Scientist: The target is a Nudix hydrolase domain-containing protein from Bacillaceae.

Target sequence: MAFYKLLGLSDTNIDRQIKIREAVRAIIIQDDLILLLQTITGGYKFPGGGVEEGETCTEALIREVAEETGYTSCRVKEKAGEVVERRIDEYDDRFIFQMNSHFYICELNDFALAAQQLDTYEAELGFIPKWVAIDEAIEENKKAIGKIKNHTWLKRENFVLEELKVMLINH

Starting nanobody, numbered sequentially: EVQLQASGGGLVQAGGSLRLSCAASRSITYADVAGWYRQAPGKQRELVASITDDDYTRYPDSVKGRFAISRDNAENTVYLQMNSLKPEDTAVYYCNTHSEDGRSFWGQGTQVTVSS

The two are predicted to dock like this:
């Protein structure tokens, strides 16, 4: 695995039961542009989401890429890294909430497009798929961090985007 | 557990107004977005308003200019002001919140009935 990051509470601060959510996120780079979803708040998010019951990580990635971006030909390659977010659950402070985000290198076999099938959250935030330069996405995410109170996911995304810059330079 | 409580529904004549409230049992300020939905009998649930944590609002054309969503972080409450009500606005209204981490919460519905 190329990268790992823990955001929030360290292992030495575990004093509650932990609720875990597993998520998968796709890294799709073509011609020096990365495929991301821009929200109406301006921030860029990797395509992805939670792994559903009975789904493999590969199945979840293919489904999420198709639903959020409309690209139906995604092929999952190697795992690039993982980001863990851990915090006292803001909705129930008897628990710690932990989200494990698994990042995979993916490729599109072609550019066939279907209509987006956004869930409630994605539709409310107005997800628009965009091919964007990594530096541009990082800068837009920095701006969004200054505006949005609940911005931990933007820090997650920017960590990964910075790691991808290093990874691409060295290879 | 987070509980959302929608209230303020009722019977109103066409052209009238109602204000719906959605009170949370725990903090709602940590949600990335909050929304109001409605569902009429035999129809799919549809979004009528949403508000982001930086106060960006969205409305479908069917209610734009007539409905206004707002929130009060101190009271952990989201509001829907509904003006110029039409019989077509008759539905059960539901509030929700969503977070980027995949968590969402839905309130019990409140009936709005608009008489012609």
């Amino acid at each position: 695995m190329a990268f790992y990051k823990l955001l929030g509470l360290s292992d030495t601060n575990i004093d509650r039961q932990i609720k875990i959510r597993e998520a998968v996120r796709a890294i799709i780079i073509q011609d020096d542009l990365i495929l991301l979803l821009q929200t109406i708040t301006g921030g860029y998010k990797f395509p992805g989401g939670g792994v559903e019951e009975g789904e493999t990580c590969t199945e979840a990635l293919i489904r999420e890429v198709a639903e959020e971006t409309g690209y139906t030909s995604c092929r999952v390659k190697e795992k690039a890294g993982e980001v863990v977010e851990r915090r006292i659950d803001e909705y129930d402070d008897r628990f710690i909430f932990q989200m494990n985000s698994h990042f995979y290198i993916c490729e599109l076999n072609d550019f066939a497009l279907a209509a987006q099938q956004l869930d409630t959250y994605e539709a409310e935030l107005g997800f628009i798929p965009k091919w964007v330069a990594i530096d541009e996405a990082i800068e837009e995410n920095k701006k969004a961090i200054g505006k949005i109170k609940n911005h931990t996911w933007l820090k997650r995304e920017n960590f990964v985007l910075e790691e991808l810059k290093v990874m691409l330079i060295n290879h | 557990e987070v509980q959302l409580q929608a209230s303020g529904g009722g019977l109103v004549q066409a052209g009238g107004s109602l204000r719906l409230s959605c009170a949370a049992s725990r903090s709602i300020t940590y949600a990335d977005v909050a929304g109001w939905y409605r569902q009429a009998p035999g129809k799919q649930r549809e979004l009528v308003a949403s508000i982001t944590d930086d106060d960006y609002t969205r409305y479908p054309d069917s209610v734009k200019g007539r409905f206004a969503i707002s929130r009060d972080n101190a009271e952990n409450t989201v509001y829907l002001q509904m003006n110029s009500l039409k019989p077509e606005d008759t539905a059960v209204y539901y509030c929700n919140t969503h977070s980027e981490d995949g968590r969402s919460f839905w309130g019990q519905g409140t009936q709005v009935t608009v008489s012609s």

Colleague: Every structure and binding outcome here is predicted, not measured.

Scientist: How would you categorise S99D with D101F, both in CDR3: affinity-enhancing, affinity-reducing or neutral?

Colleague: Affinity-enhancing, by prediction, so this design becomes the parent. Asp99 replaces serine's hydrogen bond to target Tyr91 with simple contact. Phe101 gives up a salt bridge to target Arg87 but removes a negative charge near Glu90, and lies against Glu85, Arg87, Phe97 and Met99. That partly greasy patch plausibly suits a ring, though the edits share the credit.

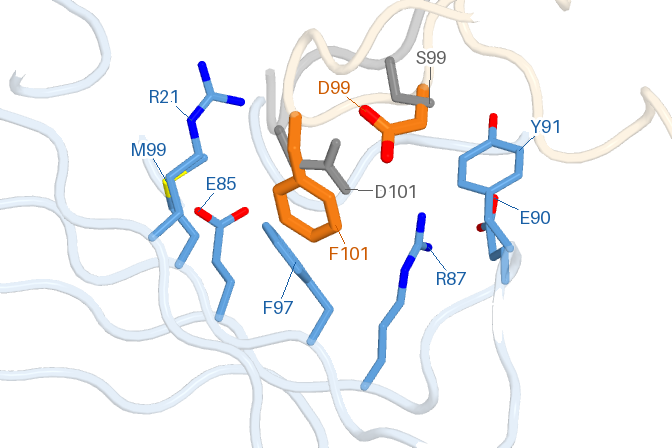
D101F and S99D near target Arg87, Tyr91, Phe97 and Met99, with old side chains gray, new ones orange and target residues blue. In every panel, a dashed line is a polar contact in that particular model; the description keeps to bonds found in a majority of the models.

Scientist: Do H98K and D99T weaken or strengthen the grip?

Colleague: They weaken the predicted grip, so the parent stays. In CDR3, His98 hydrogen-bonds to target Thr120, Glu124 and the Tyr121 backbone. Lysine trades these for a salt bridge to Glu124, while Thr99 moves from target Tyr91 to Glu90. The new pairings apparently don't replace histidine's fit.

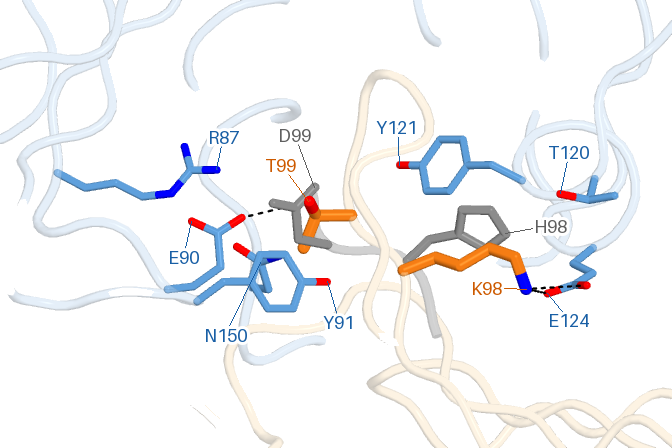
H98K and D99T with target Glu90, Tyr91, Thr120, Tyr121 and Glu124.

Scientist: Are D53M and D99L deleterious to binding?

Colleague: Yes, severely so in the prediction. In CDR2, Asp53 rests against target Ile148, which methionine only grazes. Leu99 touches target Glu90 as well as Tyr91, but nearby binder Glu100 loses its salt bridge to target Arg87. The added hydrophobic bulk may unsettle both loops.

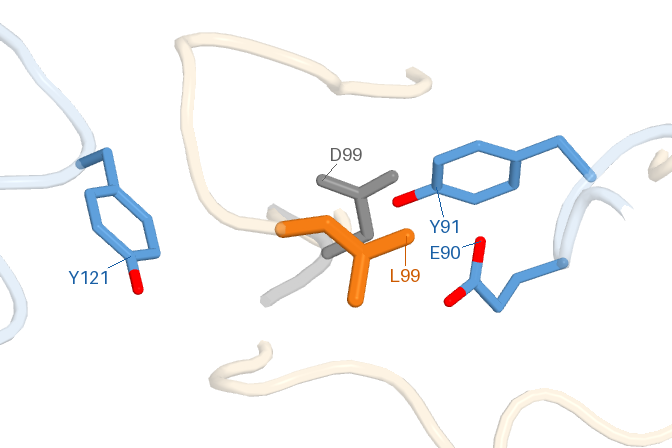
D99L with target Glu90, Tyr91 and Tyr121.

Scientist: Do D32L and Y56I do anything to binding?

Colleague: Yes, they strengthen predicted binding, and both carry forward. In CDR1, Asp32 hydrogen-bonds to target Tyr121 and Trp153. Leucine instead nestles among those rings, Leu125 and Asn150, perhaps avoiding the cost of burying a charge. In CDR2, Ile56 keeps contact with target Ile40 but drops tyrosine's hydrogen bond to Lys147.

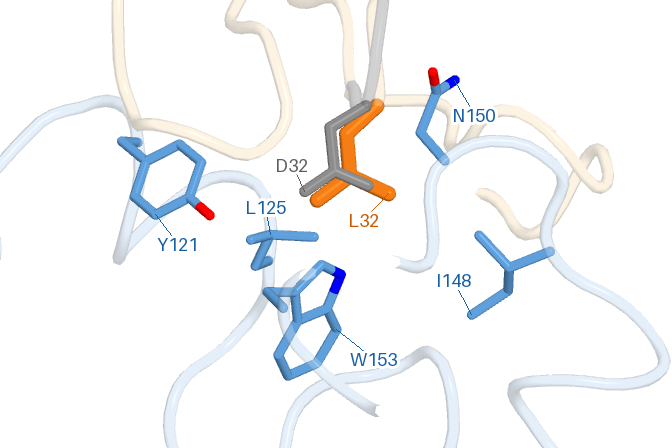
D32L with target Tyr121, Leu125, Asn150 and Trp153.

Scientist: Evaluate R26M with L32N in CDR1: better binder, worse or equivalent?

Colleague: About equivalent, as modelled, so the parent is retained. Met26 settles against target Tyr91, which arginine only brushes. Asn32 swaps leucine's broad contact for a hydrogen bond to target Tyr121. Either a gain offsets a loss, or position 32 also accepts a neutral polar side chain.

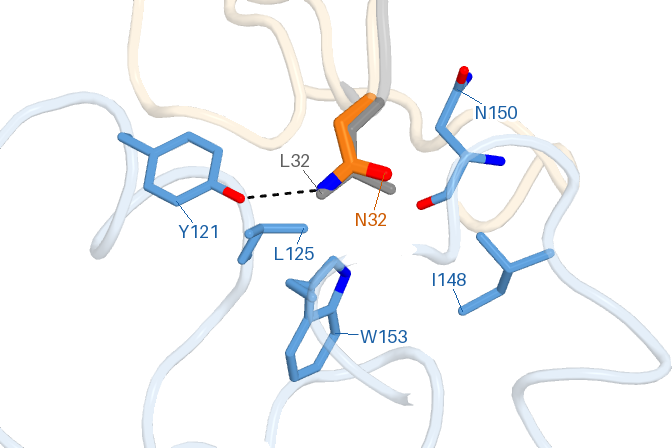
L32N with target Tyr121, Leu125, Asn150 and Trp153.

Scientist: Which category fits D54G with R58N in CDR2?

Colleague: Predicted to enhance affinity, making this the new parent. Gly54 largely withdraws from target Lys147 and Ile148. Asn58 stays against target Ile40 but loses arginine's contact with Gly126 and hydrogen bond to the Ala123 backbone. These losses don't explain the gain. Smaller residues may let the binder seat differently, since its Arg26 now hydrogen-bonds to the backbone of target Tyr91.

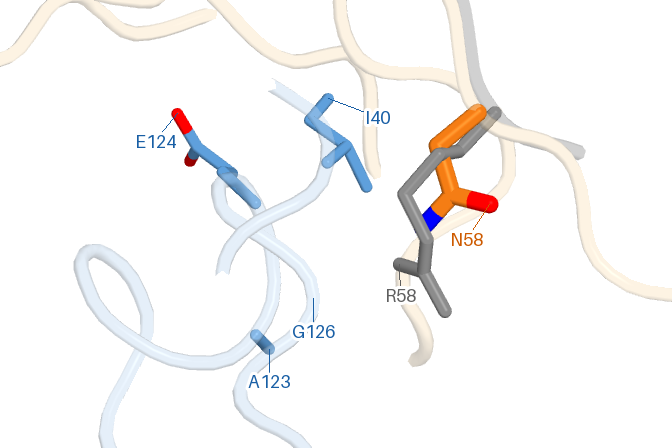
R58N with target Ile40, Ala123, Glu124 and Gly126.

Scientist: Do Y30S and S50K tighten or loosen the grip?

Colleague: They loosen the computed grip greatly, and the binder changes position. In CDR1, Ser30 hydrogen-bonds to target Glu90, where tyrosine lay against it. In CDR2, Lys50 loses serine's hydrogen bond to the backbone of target Glu124 and forms no salt bridge despite the opposite charge. Lysine may be too long for this spot.

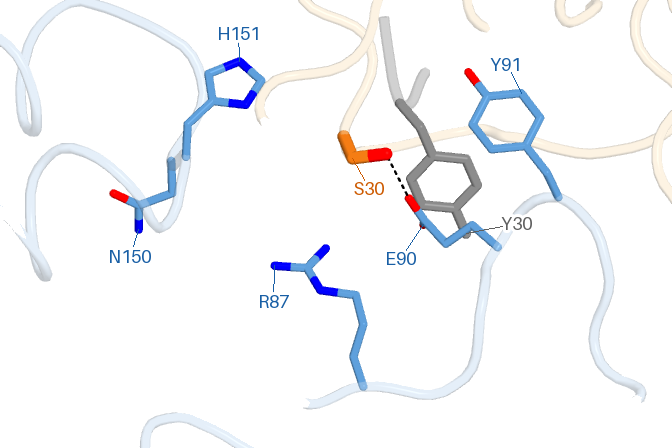
Y30S with target Arg87, Glu90, Tyr91 and Asn150.

Scientist: Are L32I and H98Y harmful?

Colleague: Yes, the prediction is far worse. Of leucine's target partners, Ile32 keeps only Trp153, so branching nearer the backbone may fit poorly. Tyr98 preserves histidine's hydrogen bonds and adds contact with target Glu124, but neighbouring binder Glu100 loses its backbone bond to target Tyr121. Either edit could be responsible.

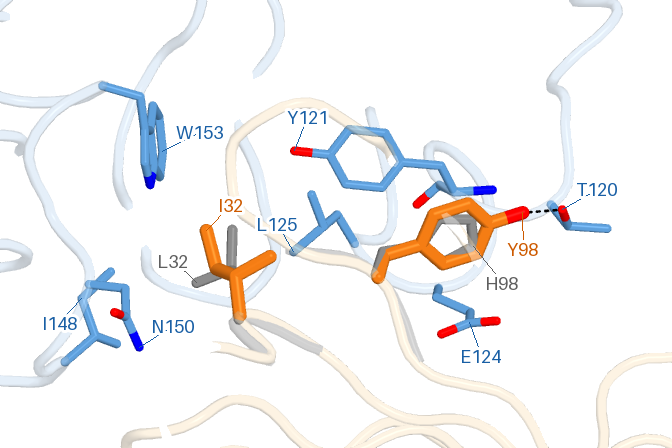
H98Y and L32I with target Thr120, Tyr121, Glu124 and Trp153.

Scientist: Do G35F and G54K affect binding at all?

Colleague: Yes, they sharply weaken predicted binding. In CDR1, Gly35 scarcely reaches target Glu124, whereas phenylalanine presses against Thr120, Tyr121 and Glu124. Lys54 meets target Thr41 instead of skimming Lys147 and Ile148. The binder moves, and its Thr29 loses a backbone bond to target Asn150, suggesting that the extra bulk displaces it.

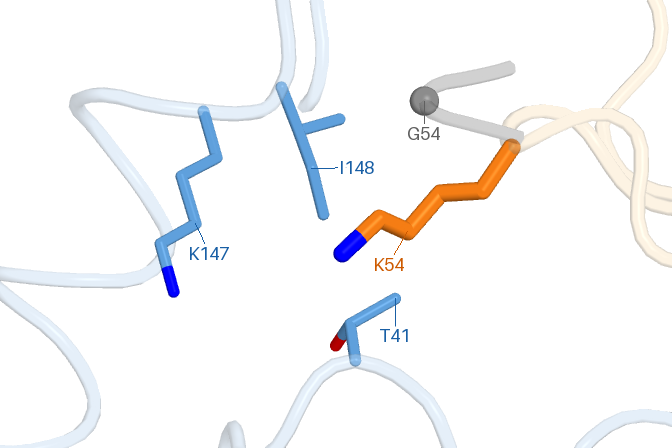
G54K with target Thr41, Lys147 and Ile148.

Scientist: Is the design with V33Y and S50A better, worse or equivalent?

Colleague: A much worse binder, as computed. In CDR1, Val33 sits against target Glu124 and Leu125. Tyrosine exchanges Leu125 for Tyr121, and binder Leu32 loses contact with both of those, which suggests crowding. Ala50 also lacks the hydroxyl that bonds to the target's Glu124 backbone.

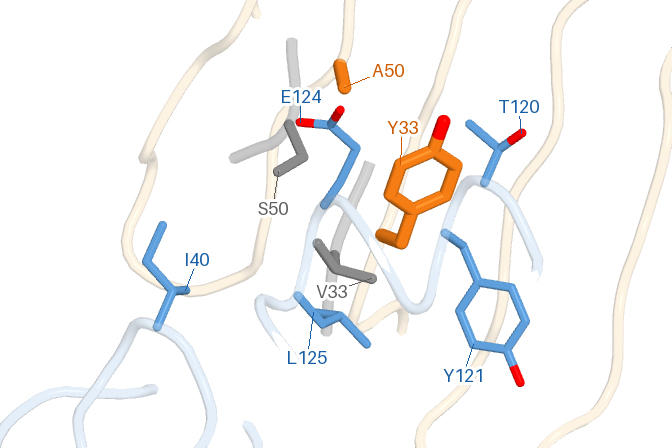
V33Y and S50A with target Tyr121, Glu124 and Leu125.

Scientist: How would you classify D53T with T57R in CDR2?

Colleague: Strongly affinity-reducing, by prediction. In this parent, Asp53 hydrogen-bonds to the backbones of target Lys149 and Asn150, and to the Asn150 side chain. Threonine loses all that and only skims Ile148. Position 57 hardly reaches target Ile40 with either residue, so the missing carboxylate is the likelier cause.

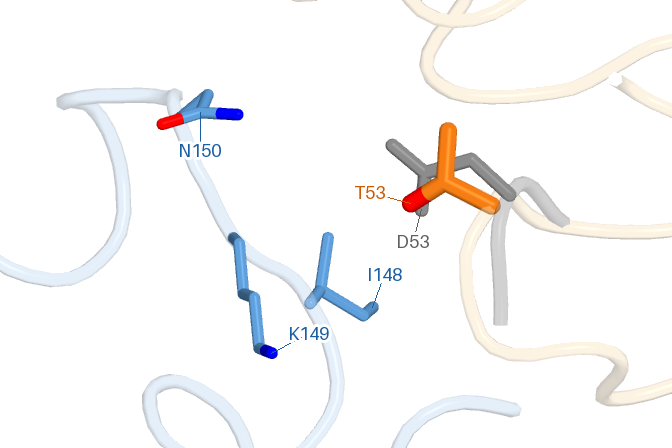
D53T with target Ile148, Lys149 and Asn150.

Scientist: Do N96Y and E100L in CDR3 strengthen or weaken the hold?

Colleague: They weaken the modelled hold greatly. Glu100 forms a salt bridge with target Arg87 and hydrogen-bonds to the backbones of Thr152 and Trp153. Leucine's side chain can do neither, and it touches only Asn150. Tyr96 replaces asparagine's hydrogen bond to target Glu124 with bulky contact along that helix and a bond to the Tyr121 backbone, apparently poor compensation.

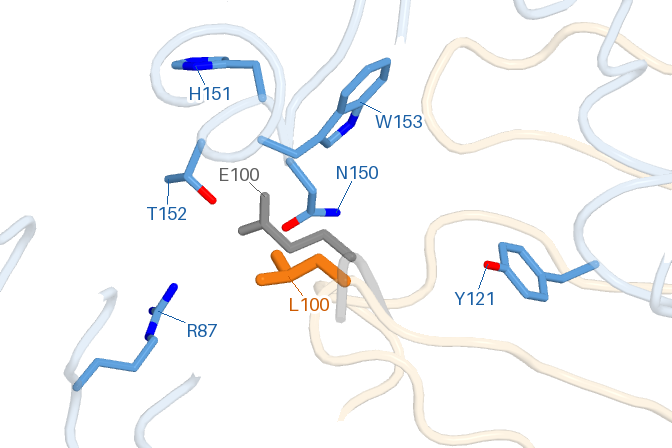
E100L with target Arg87, Asn150, Thr152 and Trp153.

Scientist: Are S50H and F101Y deleterious?

Colleague: Yes, predicted binding falls steeply, and the edited residues' contacts don't explain it. His50 keeps the bond to the target's Glu124 backbone, while Tyr101 keeps phenylalanine's contacts and adds a hydrogen bond to target Arg87. However, binder framework Leu47 loses target Ala123 and Glu124, so histidine may be wedging the surfaces apart.

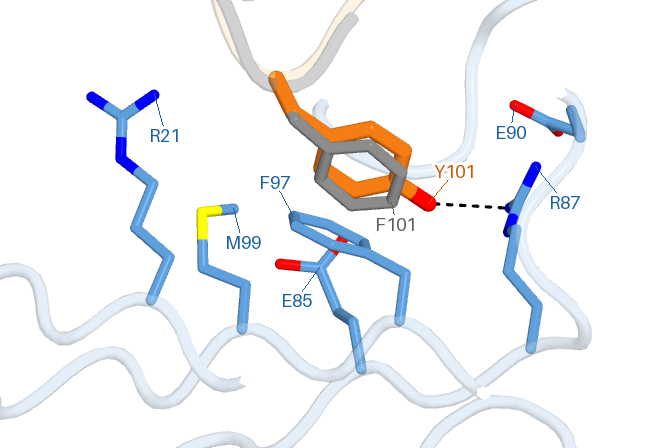
F101Y with target Glu85, Arg87, Phe97 and Met99.

Scientist: Do V33R and G35N in CDR1 change binding?

Colleague: Yes, the prediction is far weaker, with no reliable binding arrangement from which to read new contacts. The parent's Val33 touches target Glu124 and Leu125, and Gly35 just skirts Glu124. Larger polar residues may not fit there, but that remains a guess.

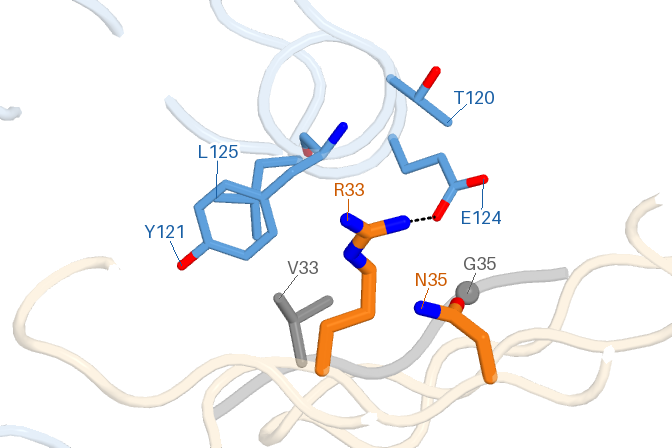
V33R and G35N with target Thr120, Tyr121, Glu124 and Leu125.

Scientist: Evaluate V33W with T57Y: better, worse or equivalent?

Colleague: Far worse, as modelled. Trp33 touches target Tyr121 and hydrogen-bonds to Glu124, but loses valine's contact with Leu125. Tyr57 finds no consistent partner, where threonine brushed target Ile40. The binder is displaced, again suggesting limited room at position 33.

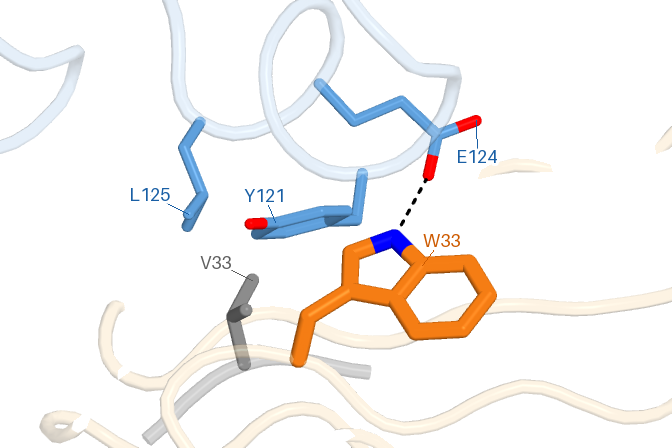
V33W with target Tyr121, Glu124 and Leu125.

Scientist: Which design is best overall?

Colleague: The one carrying D32L, D54G, Y56I, R58N, S99D and D101F. It is predicted to bind far better than the start, with a confidently modelled interface.

Its sequence: EVQLQASGGGLVQAGGSLRLSCAASRSITYALVAGWYRQAPGKQRELVASITDGDITNYPDSVKGRFAISRDNAENTVYLQMNSLKPEDTAVYYCNTHDEFGRSFWGQGTQVTVSS

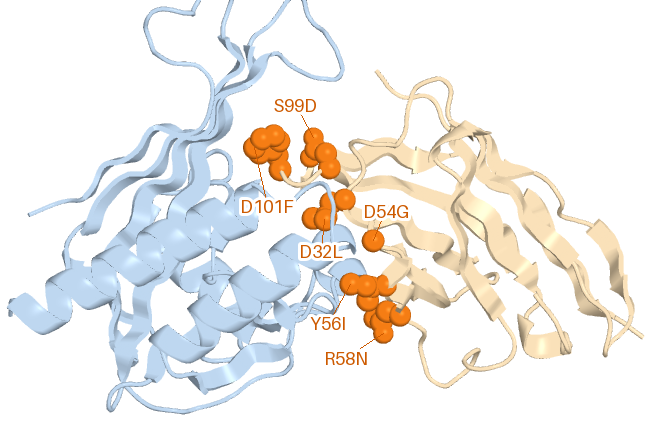
The final complex, with the target pale blue, the binder pale orange and side chains that differ from the start as orange spheres.

Scientist: What does this target want from a binder?

Colleague: Edits came in pairs, so individual preferences are inferences. Around the target's Thr120 to Leu125 stretch, the predictions favor compact residues at binder Val33, Gly35 and Ser50, with hydrogen bonds from Tyr37, Asn96 and His98. Leucine suits position 32, though asparagine may serve.

They favor carboxylates at binder Asp53 and Glu100, which grip the target backbone from Lys149 to Trp153, with Glu100 also pairing with target Arg87. Binder Phe101 supplies a ring for target Phe97 and Met99, while Asp99 and Phe105 flank target Tyr91. Near target Ile40 and Lys147, the smaller Gly54, Ile56 and Asn58 are favored.

Avoid adding bulk at binder positions 33, 35 and 50, or removing the acids at 53 and 100. Every design that does so is predicted to bind far worse, even when it gains contacts.